# Mutating a minibinder against an Fe-S hydro-lyase domain

A lone tryptophan was the only aromatic residue in the target site, a surface of helices and loops on the Fe-S hydro-lyase tartrate dehydratase alpha-type catalytic domain-containing protein. All structures and binding effects below were computed, and none was tested experimentally.

Target sequence: MITKKLIKDVTINILKRAETTLPEDVKQALSRAYEQETNEIARVQLKAMLENVKLAEELQRPLCQDTGLPLFYVTLGRGGWSGSGNINVNFDDIERGIREGVREATKTIPLRPNVVNPITREGGETNTGDGIPHINYKIADFNVNELELLVFPKGGGSENVGAFAMLTPKPEEETVEEIKKFVLDAVLNAAGKPCPPTVIGIGIGGSADMAMSLAKTALLRPIGVRNGDDRVARIESELLEAVNGTGIGPMGLGGKTTALDVHIETADTHITSLPVAINFQCWVARKASARIYSSGEVEYLW

Starting minibinder, 71 residues: GREEVLRKLRELVIKYMRQIEEDGDLYLVEMFDEEDLDNEEALMYYLQNVSSYMQQYHGVEEIARDFAEIF

Predicted structure:
């Protein structure tokens, strides 16, 4: 019994969770950054972030004045689109439920109205518009009778400083060095604009649009979890060390912690291509998800 | 001392709130009550949010200068 109303109610709930609370791994990473920091200005910024996290959760108020562009990921179970205990949901109900949920949440949380026509700049009252909320669909790797709905409110500051390059393929060591240089150049160019300390998502391979999608989905991985490929994991760790050596620091005001983590996702690519994309997540690394079972039961995951 | 730093931080929040209002972005301004800044937790909440706005729309140089004068 997965209805439009159920999807709307779940959408409102996960938006409130994402906008008012941080995942535990993010909170712990910010606390560690504060404990390690010695620069006075950086310590005030990190303290303000930690107090913001506490107060926002206590009062159920948004963590950040930029409540973000409403982006959604919908994962559909392969196990069913028929009535015999499988997921029975209409795509129109998913899309209308999410859209109506965003409109309602904008009024009730409240959210900053961020969505406008890209040319006229008109709009911005409901956080809905042509193509927004954006919904990314994925079919689950396993046969399951569930729908997972994840919200990822994406702030402008972090979105706007992303970068992409089509690099020239070279022998492995040279390719890795060029990827690292491209990433570090992007971090230096971004400076304080993405409100460090950030999570840095990197997409390598696929086609150009795939690399950009990989970079964004890399931001969703928990802090501290390395890529499963040991070679990629080593690049992640080396980049994290290099990024934190830049001295950009919290809010770009100097300090030891520029990034909380660096995450790389890859896909195989054309033998003549090396697409590399970078996306940032600000210190407000917010997301929330729920699992909706074919029974209509809902499990909130964070 | 600490009291003087807190006083200067309150003044900074008010300064940045005026800039946000002048820019025409009312979301944070409409939630803001200057009396809330007497509470240190609320001060830190607003300090973070106005700093985020200033960084996004006015850049880091002004913020860095203002913080250097406090510390």
């Amino acid at each position: 019994m997965i209805t439009k109303k159920l999807i709307k109610d779940v959408t409102i709930n996960i938006l409130k969770r994402a906008e008012t609370t941080l995942p535990e791994d993010v909170k712990q990473a910010l606390s560690r950054a504060y404990e390690q920091e010695t620069n006075e200005i950086a310590r005030v910024q990190l303290k303000a972030m930690l107090e913001n996290v506490k107060l926002a959760e206590e009062l159920q108020r948004p963590l950040c004045q930029d409540t973000g562009l409403p982006l959604f990921y919908v994962t559909l179970g392969r196990g069913g689109w028929s009535g015999s205990g499988n997921i029975n949901v209409n795509f129109d109900d998913i899309e209308r439920g999410i859209r109506e949920g965003v409109r309602e949440a904008t009024k009730t949380i409240p959210l900053r109205p961020n969505v406008v026509n890209p040319i006229t700049r008109e709009g911005g009252e409901t956080n809905t518009g042509d193509g927004i909320p954006h919904i990314n669909y994925k079919i689950a790797d396993f046969n399951v009778n569930e729908l997972e709905l994840l919200v990822f409110p994406k702030g402008g500051g972090s979105e706007n400083v992303g970068a992409f390059a089509m690099l020239t393929p070279k022998p492995e060591e040279e390719t890795v060095e060029e990827i690292k240089k491209f990433v570090l150049d992007a971090v230096l160019n971004a400076a304080g604009k993405p409100c460090p300390p950030t999570v840095i998502g990197i997409g390598i391979g696929g086609s150009a649009d795939m690399a950009m999608s990989l970079a964004k989905t890399a931001l969703l991985r928990p802090i501290g979890v390395r890529n499963g490929d040991d070679r990629v994991a080593r690049i992640e760790s080396e980049l994290l060390e290099a990024v934190n050596g830049t001295g950009i620091g919290p809010m770009g005001l100097g300090g030891k912690t520029t990034a909380l983590d660096v995450h790389i996702e890859t896909a195989d690519t054309h033998i003549t291509s090396l697409p590399v994309a970078i996306n940032f997540q600000c210190w407000v690394a917010r997301k929330a998800s729920a699992r909706i079972y074919s029974s209509g039961e809902v499990e909130y995951l964070w | 001392g600490r009291e003087e730093v807190l006083r200067k931080l309150r003044e900074l929040v008010i300064k940045y709130m005026r800039q946000i209002e002048e820019d025409g972005d009312l979301y944070l301004v409409e939630m803001f009550d200057e009396e809330d800044l007497d509470n240190e937790e609320a001060l830190m909440y607003y300090l973070q949010n106005v700093s985020s706005y200033m960084q996004q729309y006015h850049g880091v140089e002004e913020i860095a200068r203002d913080f250097a004068e406090i510390f």

## Step 1: Asp25Ser + Met31Gln

The predicted binding call for Asp25Ser + Met31Gln was weaker than the starting design, which remained the running best. Binder Asp25, in a loop, had formed a salt bridge with target Arg112, while Met31 in helix 2 had grazed target Arg61. The variant could not be placed reliably, so its contacts were unknown. Losing the charge pair was a plausible cause, although neither mutation was tried alone.

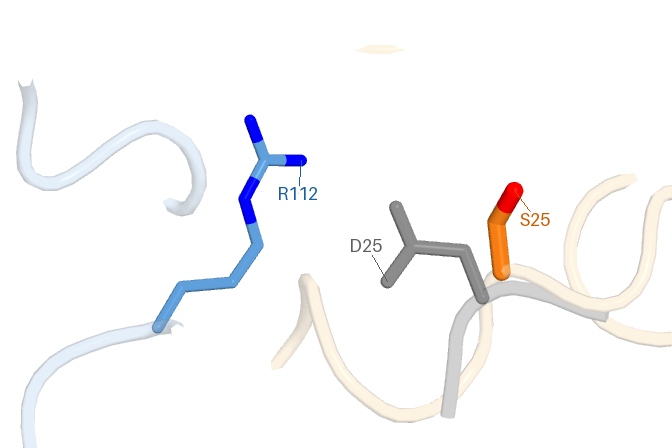
Asp25Ser is overlaid on the earlier pose near target Arg112, with the old side chain gray, the new one orange and target residues blue. Here and below, any dashes link polar atoms that lie close in one sampled model; a bond that most other predictions lack is treated as absent in the text.

## Step 2: Arg2Glu + Val60Gln

For Arg2Glu + Val60Gln, predicted binding was up, and both mutations were carried forward. Binder position 2, in helix 1, made no lasting target contact in either form. In helix 5, Val60 had rested against target Gly252 and Leu253, whereas Gln60 hydrogen-bonded to the backbones of target Gly192 and Gly252. A polar side chain may have suited these glycine-bearing loops better. Elsewhere, binder Glu40 gained a salt bridge with target Lys47, and binder Phe67 reached target Leu253.

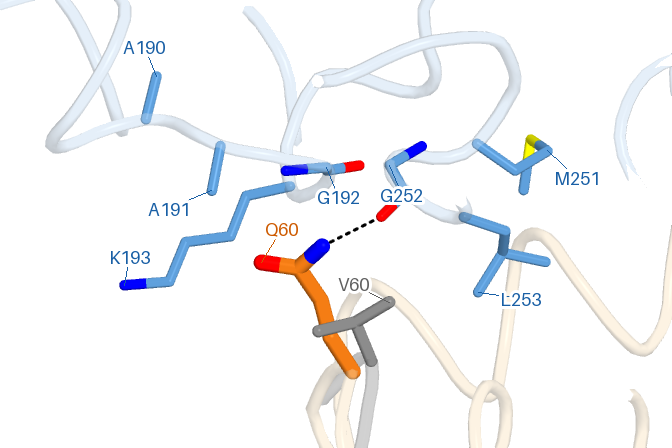
Val60Gln is shown near target Gly192, Gly252 and Leu253.

## Step 3: Gln55Ser

Computationally, the binder carrying Gln55Ser bound comparably to the running best, and Gln55 was retained. This helix 4 glutamine had lain against target Gly192 and hydrogen-bonded to the backbone of target Met251. Serine bonded to the Gly192 backbone instead, while binder Gln60 lost its bond to target Gly252. The new bond may have offset the losses.

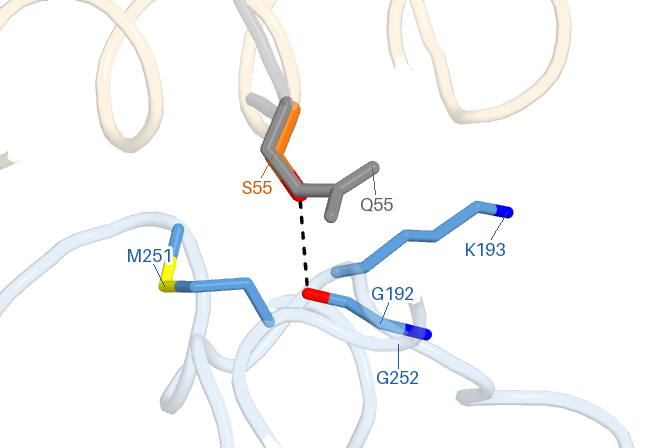
Gln55Ser is shown beside target Gly192, Met251 and Gly252.

## Step 4: Asp25Glu + Phe71Trp

Our model suggested that Asp25Glu + Phe71Trp hindered recognition of the target, and the pair was dropped. Binder Glu25 kept the negative charge but lost the salt bridge to target Arg112. At the binder's C-terminus, Trp71 preserved packing against target Glu40, Ile41 and Val44 and added a hydrogen bond to that glutamate. Binder Leu9 gained contact with target Val44, but binder Tyr27 lost target Gln65 and Thr67. The longer acid may have fitted poorly, though the bulky tryptophan could also have contributed.

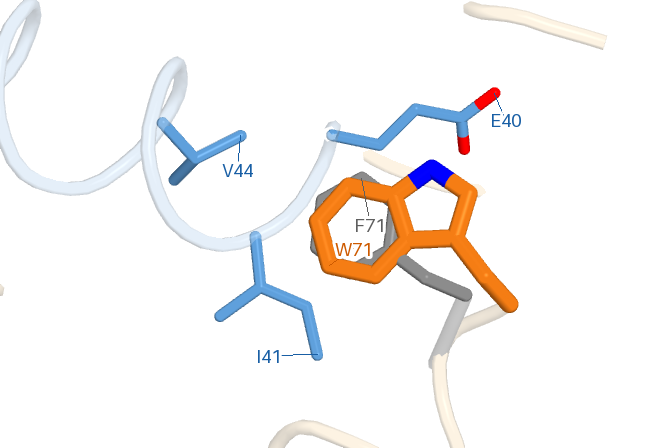
Phe71Trp is shown with target Glu40, Ile41 and Val44.

## Step 5: Ala42Phe

The modelled interaction of the Ala42Phe variant gained strength, making it the running best. Alanine, in binder helix 4, had scarcely reached target Leu55. Phenylalanine packed against both Leu55 and Leu59 of the target helix. This mutation came alone, and its benefit probably arose from covering the two nonpolar side chains with a ring.

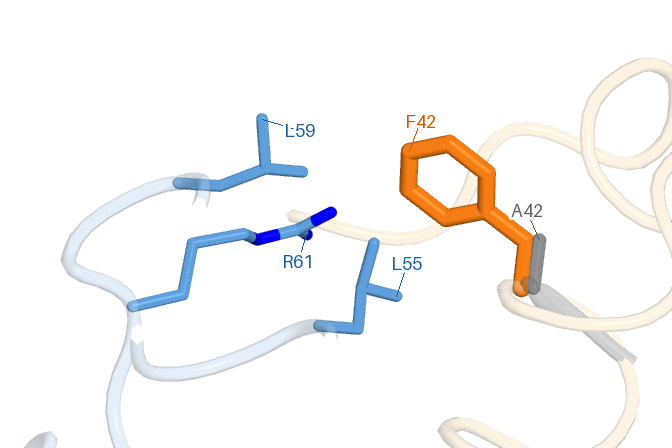
Ala42Phe is shown with target Leu55, Leu59 and Arg61.

## Step 6: Met31Asp + Gln60Val

Given Met31Asp + Gln60Val, predicted binding dropped, and neither was kept. Binder Asp31 lost methionine's faint contact with target Arg61. Binder Val60 leaned on target Gly192, but its side chain could not replace glutamine's hydrogen bonds to the Gly192 and Gly252 backbones. This fitted the polar preference inferred in step 2, though a cost from Asp31 could not be excluded.

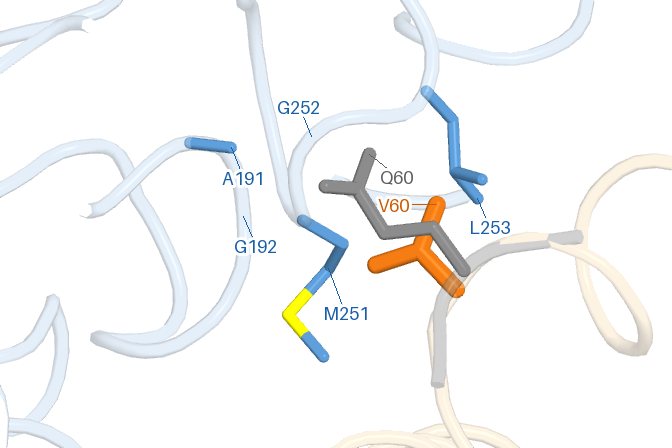
Gln60Val is shown among target Gly192, Gly252 and Leu253.

## Step 7: Gln60Ser

The predicted binding call for Gln60Ser was essentially unchanged from the running best, so Gln60 stayed. Serine only brushed target Gly192 and made neither backbone hydrogen bond, while binder Met31 settled against target Arg61. Those bonds therefore seemed dispensable, and polarity may have mattered more than any particular contact.

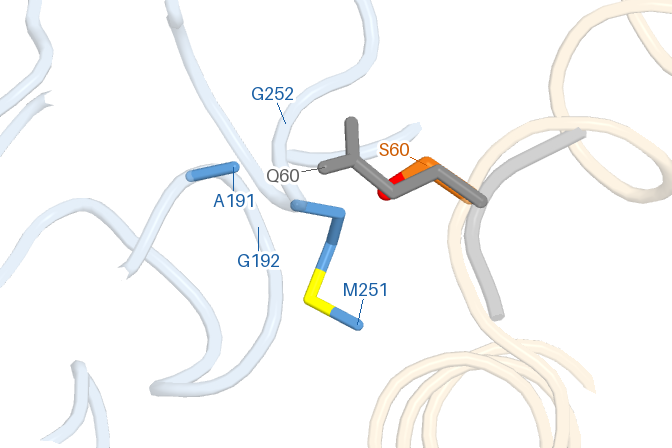
Gln60Ser is shown near target Ala191, Gly192, Met251 and Gly252.

## Step 8: Ser51Thr + Phe71Tyr

For Ser51Thr + Phe71Tyr, computed binding was up, and both joined the running best. In binder helix 4, Ser51 had only skimmed target Gln45 and Met251, whereas threonine, with its extra methyl group, packed against Met251. Binder Tyr71 kept phenylalanine's contacts with target Glu40, Ile41 and Val44, and binder Phe67 also reached Val44. Closer nonpolar packing could explain the gain, but the two mutations' shares were unresolved.

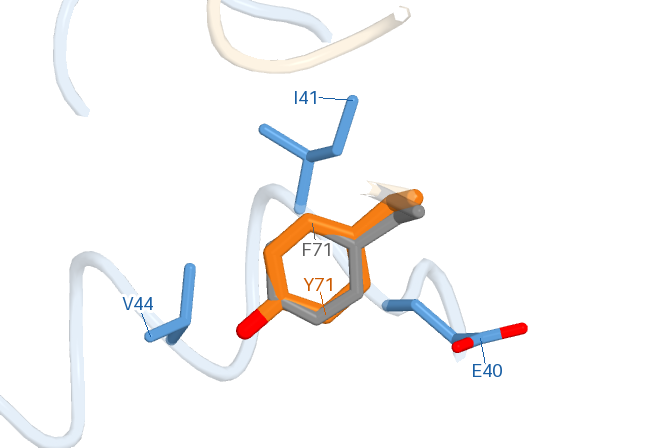
Phe71Tyr is shown beside target Glu40, Ile41 and Val44.

## Step 9: Gln60Glu

Computationally, the Gln60Glu binder bound about as well as the running best and was not adopted. In the structure from step 8, binder Gln60 only grazed target Ala191, Gly192, Met251 and Gly252. Glutamate hydrogen-bonded to the Gly192 backbone, and binder Leu28 met target Gln65. Neither addition brought an evident advantage, again suggesting a position tolerant of different polar residues.

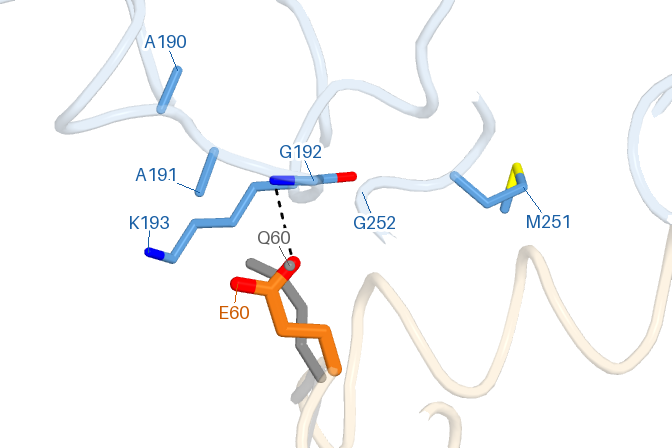
Gln60Glu is shown near target Gly192, Lys193 and Gly252.

## Step 10: Asn49Ser + Thr51Ile

Our model suggested that Asn49Ser + Thr51Ile impaired recognition, so the running best stood. Asn49, in binder helix 4, had hydrogen-bonded to the backbones of target Leu63 and Gln65 and nestled against Cys64 and Gln65. The shorter serine hardly reached Gln65. Binder Ile51 maintained contact with target Met251. Losing the asparagine's bonds may have been costly, but the larger isoleucine could also have been responsible.

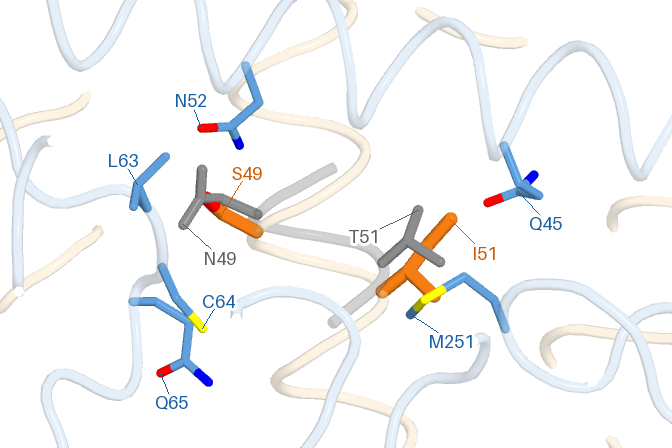
Asn49Ser + Thr51Ile is shown with target Leu63, Cys64, Gln65 and Met251.

## Step 11: Tyr27Thr + Ala64Tyr

The modelled interaction of the Tyr27Thr + Ala64Tyr variant lost strength against the running best, and it was discarded. Tyr27, in binder helix 2, had packed among target Gln65, Thr67, Pro110, Leu111 and Arg112 and hydrogen-bonded to the Pro110 backbone. Threonine merely brushed target Arg112 and Pro113, and binder Ser52 lost its bond to target Gln65.

In helix 5, Tyr64 covered target Ile41 and Leu253, where alanine had only grazed Leu253, and binder Met44 gained target Val44. These additions apparently could not replace the ring at position 27.

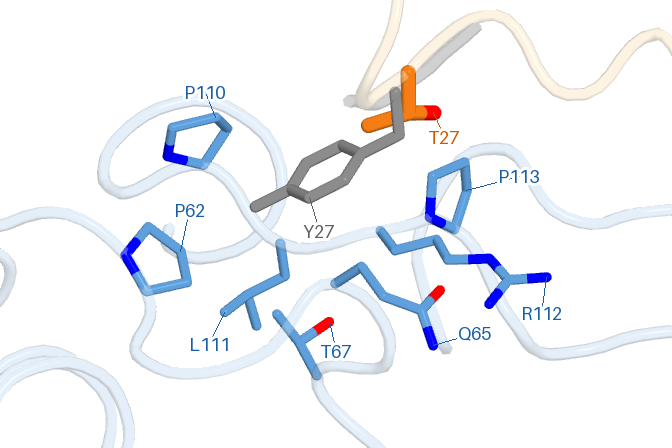
Tyr27Thr is shown among target Gln65, Thr67, Pro110, Leu111 and Arg112.

## Step 12: Glu40Trp + Asn49Val

Given Glu40Trp + Asn49Val, predicted binding stayed level, and the pair was not kept. In binder helix 4, Trp40 traded the salt bridge with target Lys47 for packing against target Lys47 and Glu51. Val49 lost asparagine's backbone bonds and only skimmed target Asn52 and Gln65.

Binder Leu28 and Gln55 gained contacts with target Gln65 and Lys193, respectively. Binder Tyr27 lost target Gln65 and Thr67, and binder Tyr46 lost its hydrogen bond to target Arg61. Either the new packing compensated, or Asn49 mattered less than step 10 had implied.

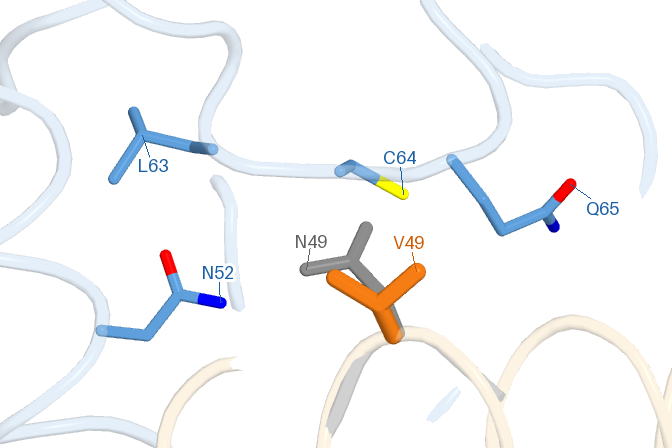
Asn49Val is shown with target Asn52, Leu63, Cys64 and Gln65.

## Step 13: Glu40Gln + Tyr71Pro

The predicted binding call for Glu40Gln + Tyr71Pro was weaker than the running best, and both were set aside. The binder's neutral Gln40 reduced the salt bridge with target Lys47 to a glancing contact. Binder Pro71 held none of tyrosine's packing against target Glu40, Ile41 and Val44. Either loss could have accounted for the decline.

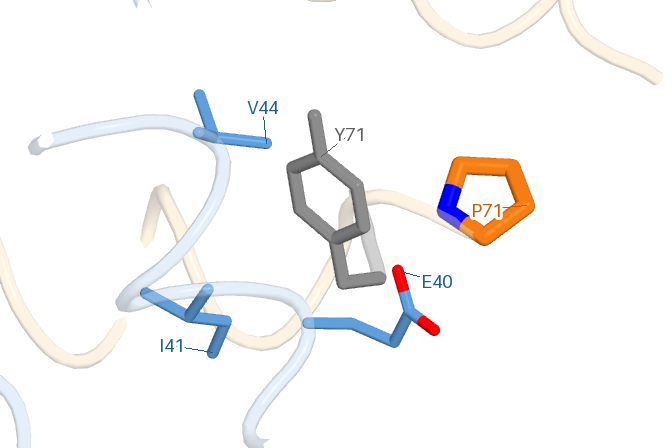
Tyr71Pro is shown near target Glu40, Ile41 and Val44.

## Step 14: Gln60Thr + Tyr71Phe

For Gln60Thr + Tyr71Phe, predicted binding was flat, leaving the running best in place. Binder Thr60, like glutamine, lightly touched the target loops around Gly192 and Gly252, and Phe71 kept tyrosine's packing partners. Binder Gln55 gained target Lys193 and Cys195, while binder Phe67 lost target Val44. The hydroxyl of Tyr71 appeared to matter less than its ring.

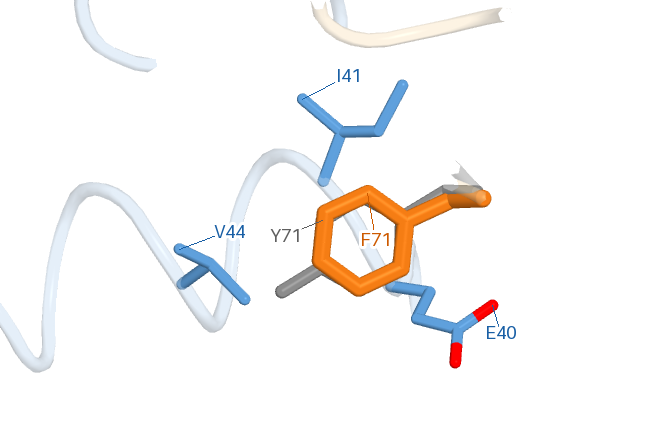
Tyr71Phe is shown against target Glu40, Ile41 and Val44.

## The resulting design

The overall best came from step 8 and carried Arg2Glu + Ala42Phe + Ser51Thr + Val60Gln + Phe71Tyr. It was predicted to bind far better than the start, with a confidently modelled interface.

Final sequence: GEEEVLRKLRELVIKYMRQIEEDGDLYLVEMFDEEDLDNEEFLMYYLQNVTSYMQQYHGQEEIARDFAEIY

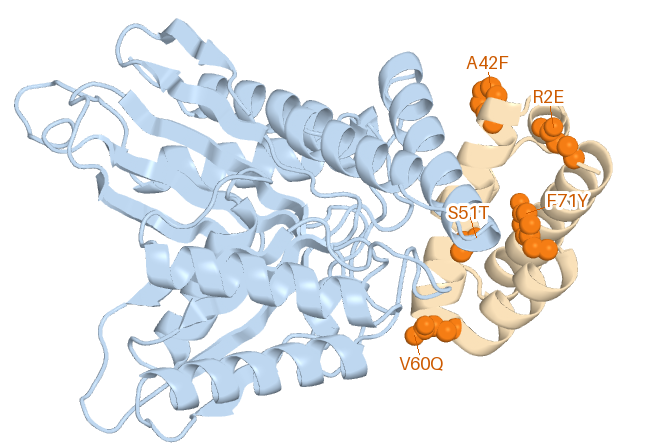
The final complex is shown with the target pale blue, the binder pale orange and side chains that differ from the start as orange spheres.

## What the predictions favored

Binder helix 4 carried much of the interface, with Met44, Tyr45 and Gln48 along a target helix, Gln48 also against target Trp283, and Asn49, Ser52 and Tyr53 around target Gln65. The clearest predicted gain came from an aromatic residue at binder position 42, over target Leu55 and Leu59.

On evidence largely from paired mutations, the predictions also favored binder Asp25 and Tyr27 near target Arg112, Thr51 against target Met251, and tyrosine or phenylalanine at 71, joining Phe67 over target Ile41 and Val44. Binder position 60 accepted several polar residues.

Binder changes to avoid, though none was isolated, were replacing Asp25, shrinking Tyr27, restoring Val60 and placing proline at 71. Giving up the binder's Glu40 salt bridge or Asn49 backbone bonds without adding packing also looked unfavorable.